Shaping an antibody Fv against a heavy-metal-associated domain

The target is a heavy-metal-associated domain-containing protein from Eubacteriales, possibly just one domain of it.

Target sequence: MNQVHYNVSGLINNPVKTQVKNVLEEIDGVQKVNIDLGRSTVEVHYNDPADDCSIRNAIEHVGCKVND

Starting Fv, numbered sequentially along each chain: VH: EVKLQESGPGLVAPSQSLSITCTVSGFDVKYRAVNWVRQPPGKGLEWLGMIDADGEKTYNSALKSRLSISKDNSKSQVFLKMNSLQTDDTARYYCARRHLNPGGEWGAYWGQGTSVTVSS VL: DIELTQSPASLAVSLGQRATISCRASKSVQLLDANRLFWYQQKPGQPPKLLIYLGSKRASGVPDRFWGSGSGTDFTLNIHPVEEEDAATYYCQHDLLNIYTFGAGTKLEIK

Backbone model:
């Protein structure tokens, strides 16, 4: 089980949070997604075939930006 | 290999209820969303609803009062129930899932669909 | 809810010419800077196949003679040059807020 934590720009409201969660759950291997609007963070627990690159790409497909 | 397969009653009388089962393999419905879509003969696609990983449901607002989606993670099955069938509910019923590959490209997996005829 | 209106309902195009299909949304399907609009192709007897995602990006294996454009409420699918295997019905679809609405479809026939 792997885990990433990101600071994410664009997590401005619940609709965006919902869309980010939905897109991340379309990646095979993603198991748990925690999004904190107040802290602007996304935490993802995952196994293969998911990886850091695919999770980052999915967040950016919503229109958010991963900062780190 | 990801597969989705729909199983339904074929023929149903008006005013009865429809139950369709989507059996999946190659992914775990505990962690993935599944959508239901229907297509009346010769007509367009109509999205019915979705159940997500956490079991939360979203429905087509025009059909919401008649629809129920549920799943059994241990059996790898997703269920569609529709009440008060009428002849215009005659359609091919599909279950489908989108996936996002590592390159960031969307794809979709669809079942073959199951034909349901609502007739006296 | 957001309605998607496709036009025309059908069209016939000669081989090698350009087909243009329109999809208009009753409200913007843009979330942040991403247009949540998708195009599907469906050939008779087959389930739909994803062609274009997020307004303009081609799905894997889709030839570059298919391209999407537009933003917000107005979107276009273009096919040029049209080939015989392109005879199909084309649907636009949005996924905003986990609601997956399809347009009514546009049937493309080859003259």
């Amino acid at each position: 089980m792997n885990q990433v934590h990101y600071n994410v720009s664009g997590l401005i409201n619940n609709p965006v949070k919902t869309q980010v969660k939905n897109v991340l759950e379309e990646i095979d291997g993603v198991q748990k997604v925690n999004i904190d609007l107040g802290r602007s963070t996304v935490e993802v627990h995952y196994n293969d075939p998911a990886d850091d690159c695919s999770i980052r790409n999915a967040i950016e497909h919503v229109g958010c930006k991963v900062n780190d | 290999e990801v597969k989705l397969q729909e199983s339904g009653p074929g023929l149903v009388a008006p005013s009865q209820s429809l139950s369709i089962t989507c059996t999946v393999s190659g992914f775990d419905v505990k962690y993935r969303a599944v959508n239901w879509v229907r297509q009346p003969p010769g007509k367009g696609l109509e999205w019915l609803g979705m159940i997500d990983a956490d079991g939360e449901k979203t429905y087509n607002s025009a059909l919401k009062s008649r629809l129920s989606i549920s799943k059994d993670n241990s059996k790898s099955q997703v269920f569609l129930k529709m009440n008060s069938l009428q002849t215009d509910d005659t359609a091919r019923y599909y279950c489908a899932r989108r996936h996002l590959n590592p390159g960031g490209e969307w794809g979709a997996y669809w079942g073959q669909g199951t034909s349901v005829t609502v007739s006296s | 809810d957001i309605e998607l209106t496709q036009s025309p309902a059908s069209l016939a195009v000669s081989l090698g010419q350009r087909a243009t299909i329109s999809c208009r949304a009753s409200k913007s399907v843009q979330l942040l800077d991403a247009n949540r609009l998708f195009w599907y192709q469906q050939k008779p007897g087959q389930p739909p196949k994803l062609l274009i995602y997020l307004g303009s990006k081609r799905a894997s294996g889709v030839p570059d003679r298919f391209w999407g454009s537009g933003s917000g409420t107005d979107f276009t699918l273009n096919i040029h040059p049209v080939e015989e295997e392109d005879a199909a019905t084309y649907y636009c679809q949005h996924d905003l807020l986990n609601i997956y609405t399809f347009g009514a479809g546009t049937k493309l026939e080859i003259k």

The heavy chain meets an acidic stretch of the target, where heavy R32 and R97 pair with D28 and heavy R98 with E26. Heavy L100 and W106 lie against the target's helices near H61, while the light chain covers target I12, P15, V16, Q19 and N22. All structures and outcomes here come from computation, and no affinity has been measured. The starting design serves as the current lead until a trial beats it.

1. For heavy R98K, predicted affinity declines from the current lead. In CDR-H3, the arginine packs against target E26 and forms a salt bridge with it, whereas lysine only grazes it. Heavy G104 also loses its backbone hydrogen bond to target H61. Positive charge alone seems insufficient here, perhaps because arginine's reach and broad tip matter too.

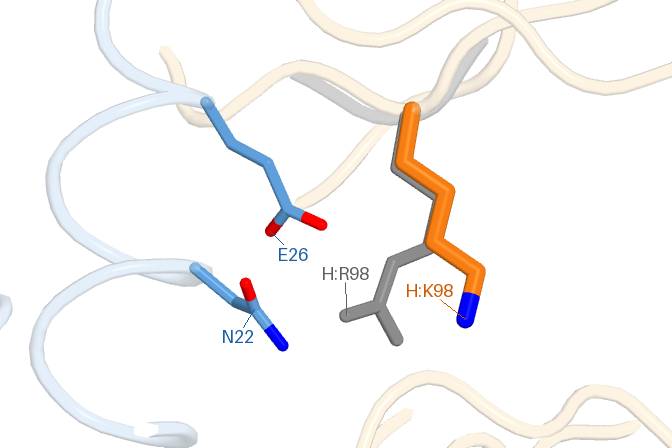
Heavy R98K beside target N22 and E26, with the old side chain gray, the new one orange and target residues blue. The close-ups each come from a single predicted structure, whose polar contacts are dashed; the description keeps to bonds found in a majority of the models.

2. Binding is next examined for heavy D54N, and the predicted result is parity with the current lead. This CDR-H2 aspartate bridges to target K21 but also sits near the like charge of target E25. Neutral asparagine gives up both the attraction and the repulsion, which may roughly cancel. The lead stays as it is.

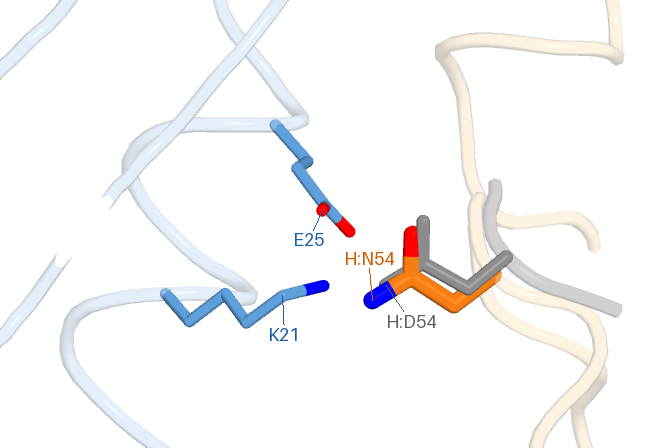
Heavy D54N with target K21 and E25.

3. With heavy P102L/light R36M built in, the target is expected to find the Fv an essentially unchanged partner. The leucine settles against target P49, where proline only skimmed S54 and N57. The methionine gives up arginine's packing on target Q19, and heavy D52 gains a salt bridge to target K21. Gains may offset losses, and neither substitution is kept.

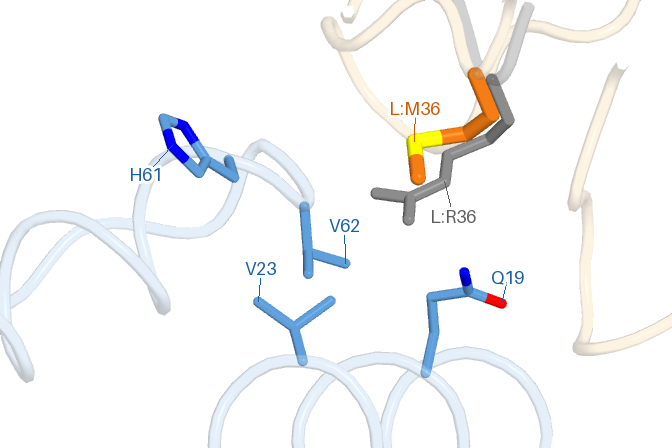
Light R36M with target Q19, V23, H61 and V62.

4. Light D95Y/Y100K probably makes a worse binder, going by the prediction. In CDR-L3, the backbone hydrogen bond from position 95 to target Q19 disappears, and the new lysine finds no steady partner. Heavy R98 also stops packing on target E26. The bulky tyrosine may disturb the loop, but the two effects cannot be separated.

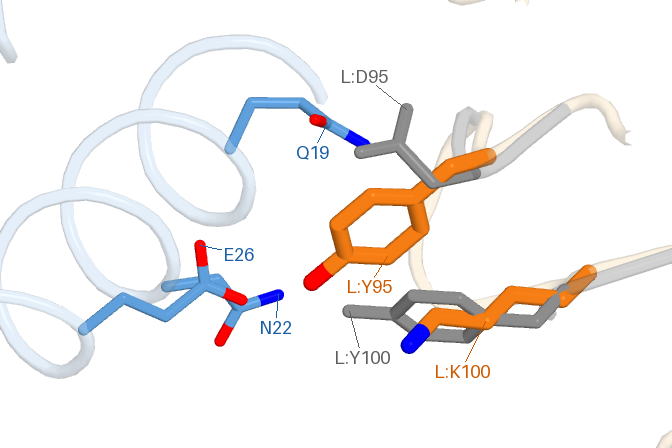
Light D95Y/Y100K with target Q19, N22 and E26.

5. For heavy Y31R/light D95S, predicted affinity falls below the current lead. Serine preserves the backbone bond to target Q19, while arginine trades tyrosine's packing on target Q31 for a hydrogen bond to the V30 backbone. The pose shifts, and heavy R32 swaps its bonds to the backbone of target I27 and V30 for one to E26. That rearrangement may be the cost.

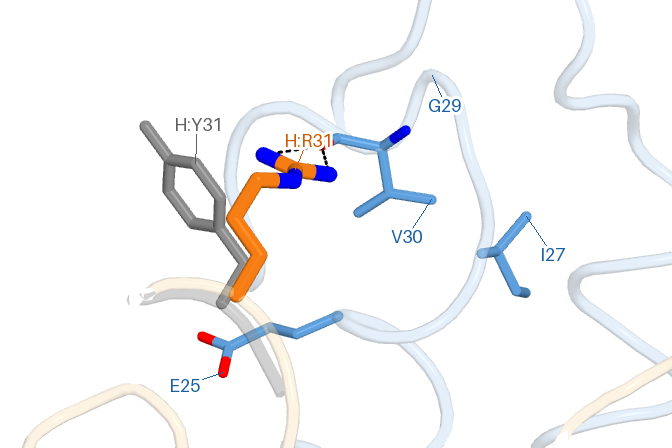
Heavy Y31R with target E25, I27, G29 and V30, the old binder laid onto the new pose.

6. Light R36K is examined next, and the modelled result is a large loss in binding. Arginine in CDR-L1 packs on target Q19, which lysine barely reaches. Heavy G104 and W106 both lose contacts with target H61, suggesting that the disturbance spreads across the chains. Methionine was tolerated here alongside another substitution in trial 3, so arginine is not strictly required.

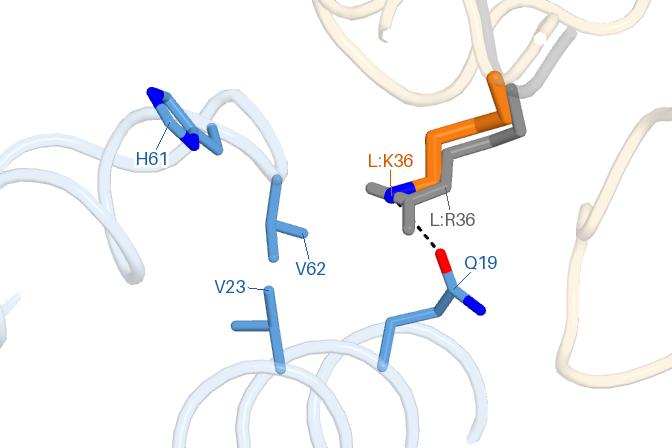
Light R36K with target Q19, V23, H61 and V62.

7. If heavy G104L goes in, the target is predicted to find a looser partner. Leucine adds packing on target S54 and N57, but the backbone bond to target H61 goes. Heavy W106 loses its packing on H61 and its hydrogen bond to target E26. Glycine probably permits a CDR-H3 shape that a larger residue disrupts.

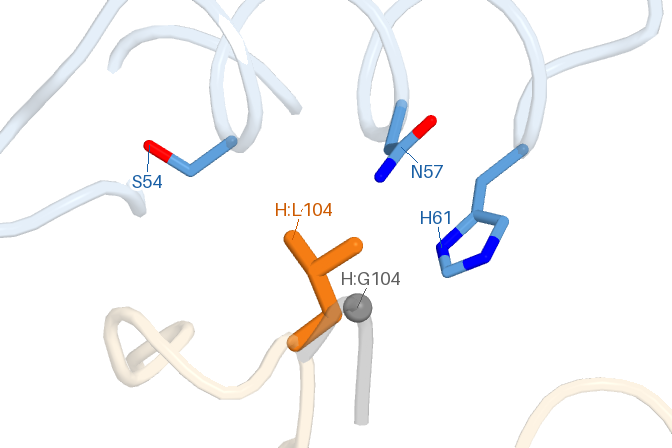
Heavy G104L with target S54, N57 and H61.

8. Heavy R98H/light Y100Q is computed to be a much worse binder. Histidine, shorter and mostly uncharged, still rests on target E26 but makes no salt bridge, and the glutamine has no steady contact. Heavy W106 loses its bond to E26, and both it and heavy G104 let go of target H61. This fits trial 1, though the glutamine may share the blame.

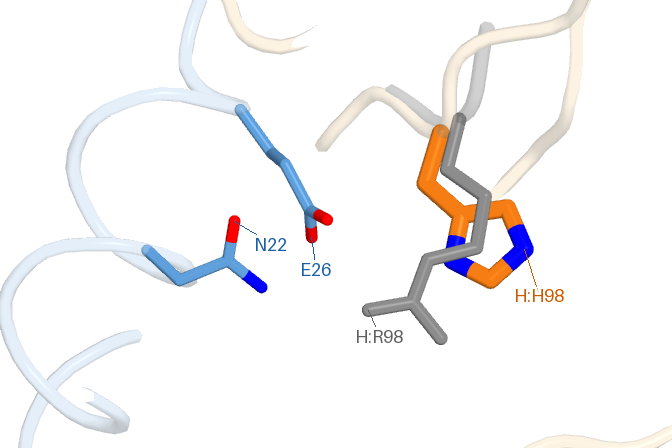
Heavy R98H with target N22 and E26.

9. For heavy A33I, predicted affinity improves on the current lead. The CDR-H1 alanine has no steady contact, but isoleucine reaches target N22 and E25. Nearby, heavy A53 gains packing and a backbone hydrogen bond to E25, and heavy D52 bridges to target K21. The branched side chain appears to fill unused space against the helix. This variant becomes the current lead.

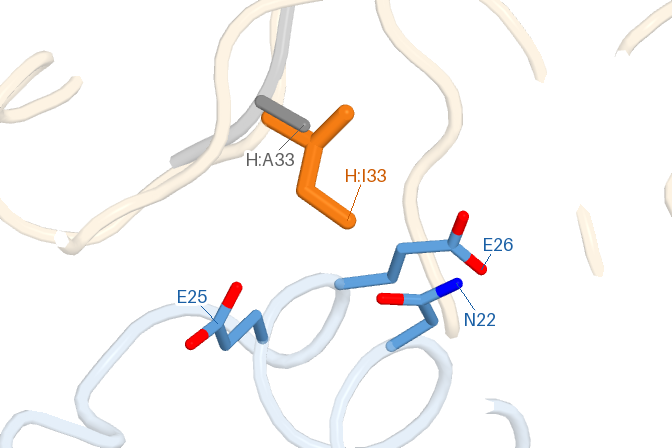
Heavy A33I with target N22, E25 and E26.

10. When light L54F is examined, the predicted result is a loss relative to the current lead. Both side chains pack on target H61 from CDR-L2. With phenylalanine present, however, heavy L100 and G104 lose their contacts with H61, and light L32 leaves target I12. The rigid ring may crowd a spot that several loops share.

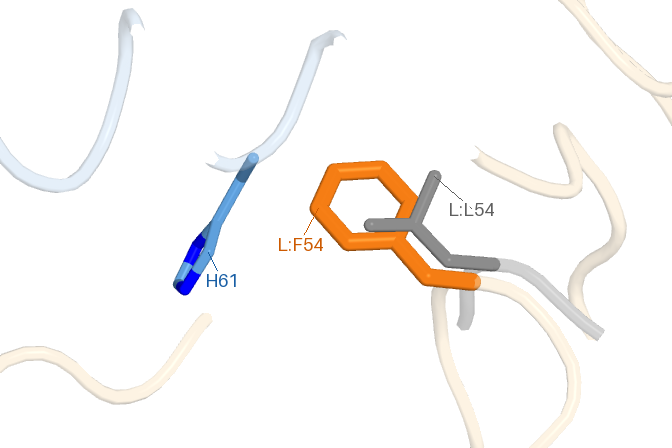
Light L54F with target H61.

11. Given heavy H99K/light Y100R, the target is expected to find the Fv a tighter partner. Both old residues only brush the target. Now the lysine packs on target D28 and forms a salt bridge there, while the arginine bridges to target E26. Added charge complementarity plausibly outweighs the contacts that heavy L100 and G104 lose with target H61. The pair enters the current lead, with the credit undivided.

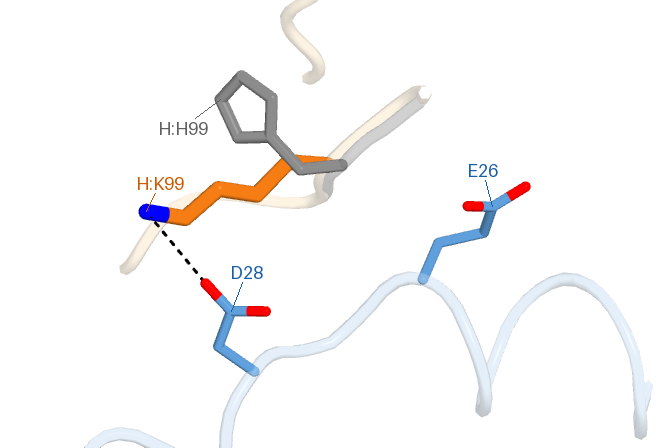
Heavy H99K with target E26 and D28.

12. Heavy R97K/light D95K is predicted to make a far worse binder. In the current lead, heavy R97 bridges to target D28 and hydrogen-bonds to the E26 backbone, while light D95 hydrogen-bonds to target Q19. The variant has no reliable docked arrangement, so its contacts cannot explain the result. Either substitution, or both, could be responsible.

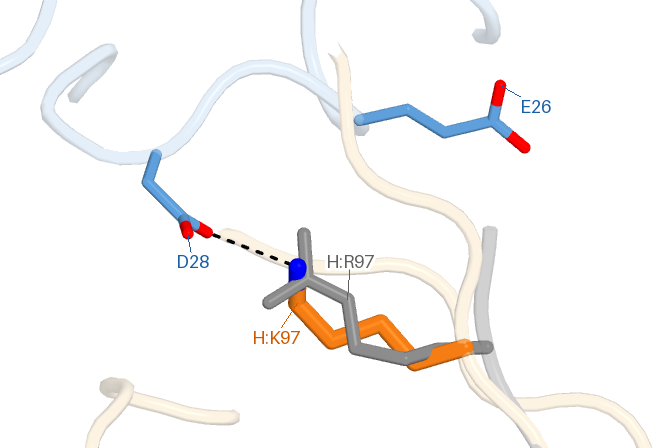
Heavy R97K with target E26 and D28.

13. For light A34V, predicted affinity shows no real departure from the current lead. Alanine and valine both rest against target V62, and the extra methyl groups find no new partner. This CDR-L1 position seems to accept either small nonpolar residue, and alanine stays.

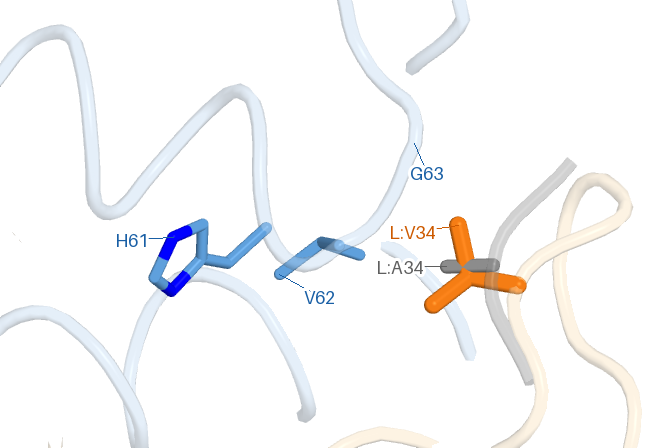
Light A34V with target H61, V62 and G63.

14. Binding is examined for heavy Y31S/R97Y, and the computed result is a large loss. Serine keeps contact with target Q31 and adds a hydrogen bond to the V30 backbone. Tyrosine makes no steady contact, forfeiting arginine's links to target D28 and E26, and light L32 slips off target G10 and I12. Losing the arginine is the likelier cause, although it is not tested alone.

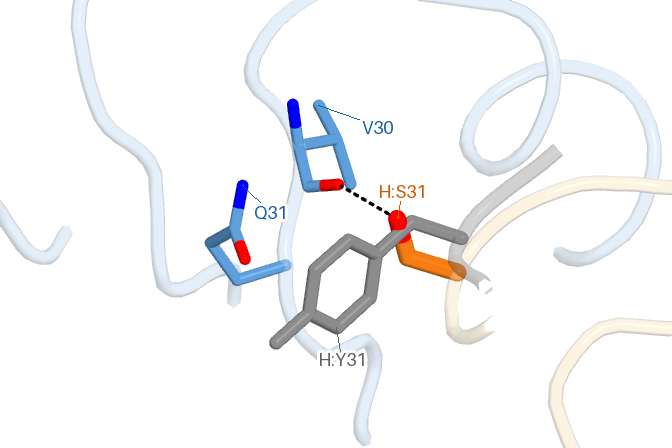
Heavy Y31S with target V30 and Q31.

15. With heavy D54E/L100F, the target is predicted to find a tighter partner. Glutamate retains both the salt bridge to target K21 and the awkward proximity to E25. Phenylalanine keeps leucine's backbone bond to target E26 and its packing on I27 and A58, then extends the packing to V23, E26, N57 and H61. Heavy G104 regains its bond to H61. The ring's fuller fit between the helices is the likelier contributor, but the substitutions are tested, and kept, together.

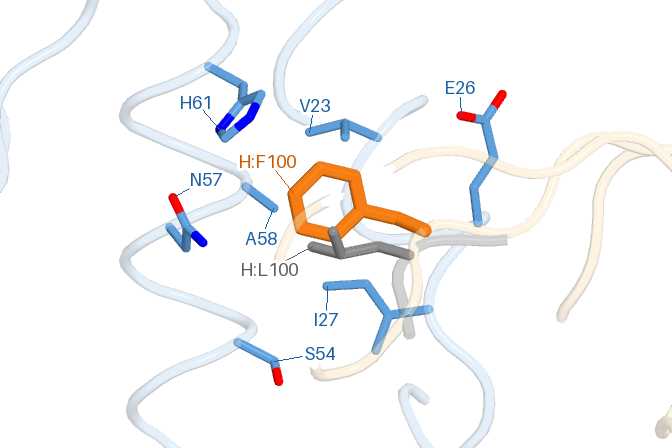
Heavy L100F with target V23, E26, I27, S54, N57, A58 and H61.

The best design overall is the one from trial 15, carrying heavy A33I/D54E/H99K/L100F and light Y100R. It is predicted to bind far better than the starting Fv, with a confidently modelled interface.

Final sequence: VH: EVKLQESGPGLVAPSQSLSITCTVSGFDVKYRIVNWVRQPPGKGLEWLGMIDAEGEKTYNSALKSRLSISKDNSKSQVFLKMNSLQTDDTARYYCARRKFNPGGEWGAYWGQGTSVTVSS VL: DIELTQSPASLAVSLGQRATISCRASKSVQLLDANRLFWYQQKPGQPPKLLIYLGSKRASGVPDRFWGSGSGTDFTLNIHPVEEEDAATYYCQHDLLNIRTFGAGTKLEIK

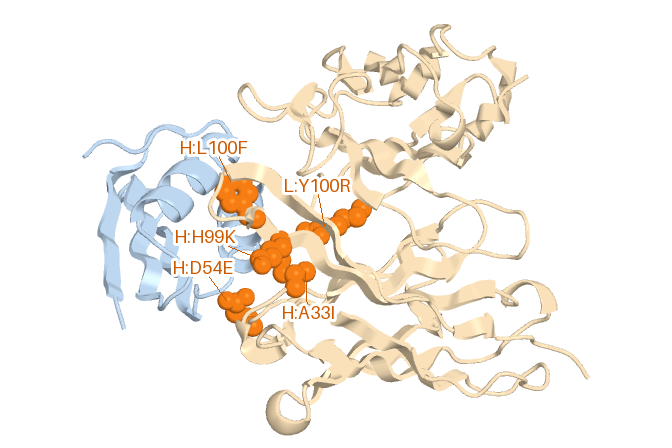
The final complex, with the target pale blue, the binder pale orange and side chains that differ from the start as orange spheres.

For this target, the predictions favor positive side chains around its E26 and D28: arginine at heavy 32, 97 and 98, joined by the pair of heavy K99 and light R100. They also favor nonpolar bulk where there is room, with isoleucine at heavy 33 against target N22 and E25 and, probably, phenylalanine at heavy 100 between the helices. Heavy W106 covers target V23 and bonds to E26, light L31 and L32 cover the patch around target V16, and light R36 and D95 hold target Q19. Heavy 54 and light 34 appear more forgiving.

The predictions argue against treating lysine as a stand-in for arginine at heavy 98 or light 36, and against adding bulk at heavy G104 or light L54, beside target H61. Heavy Y31, heavy R97 and light D95 are also best left alone, though the evidence there comes only from paired substitutions.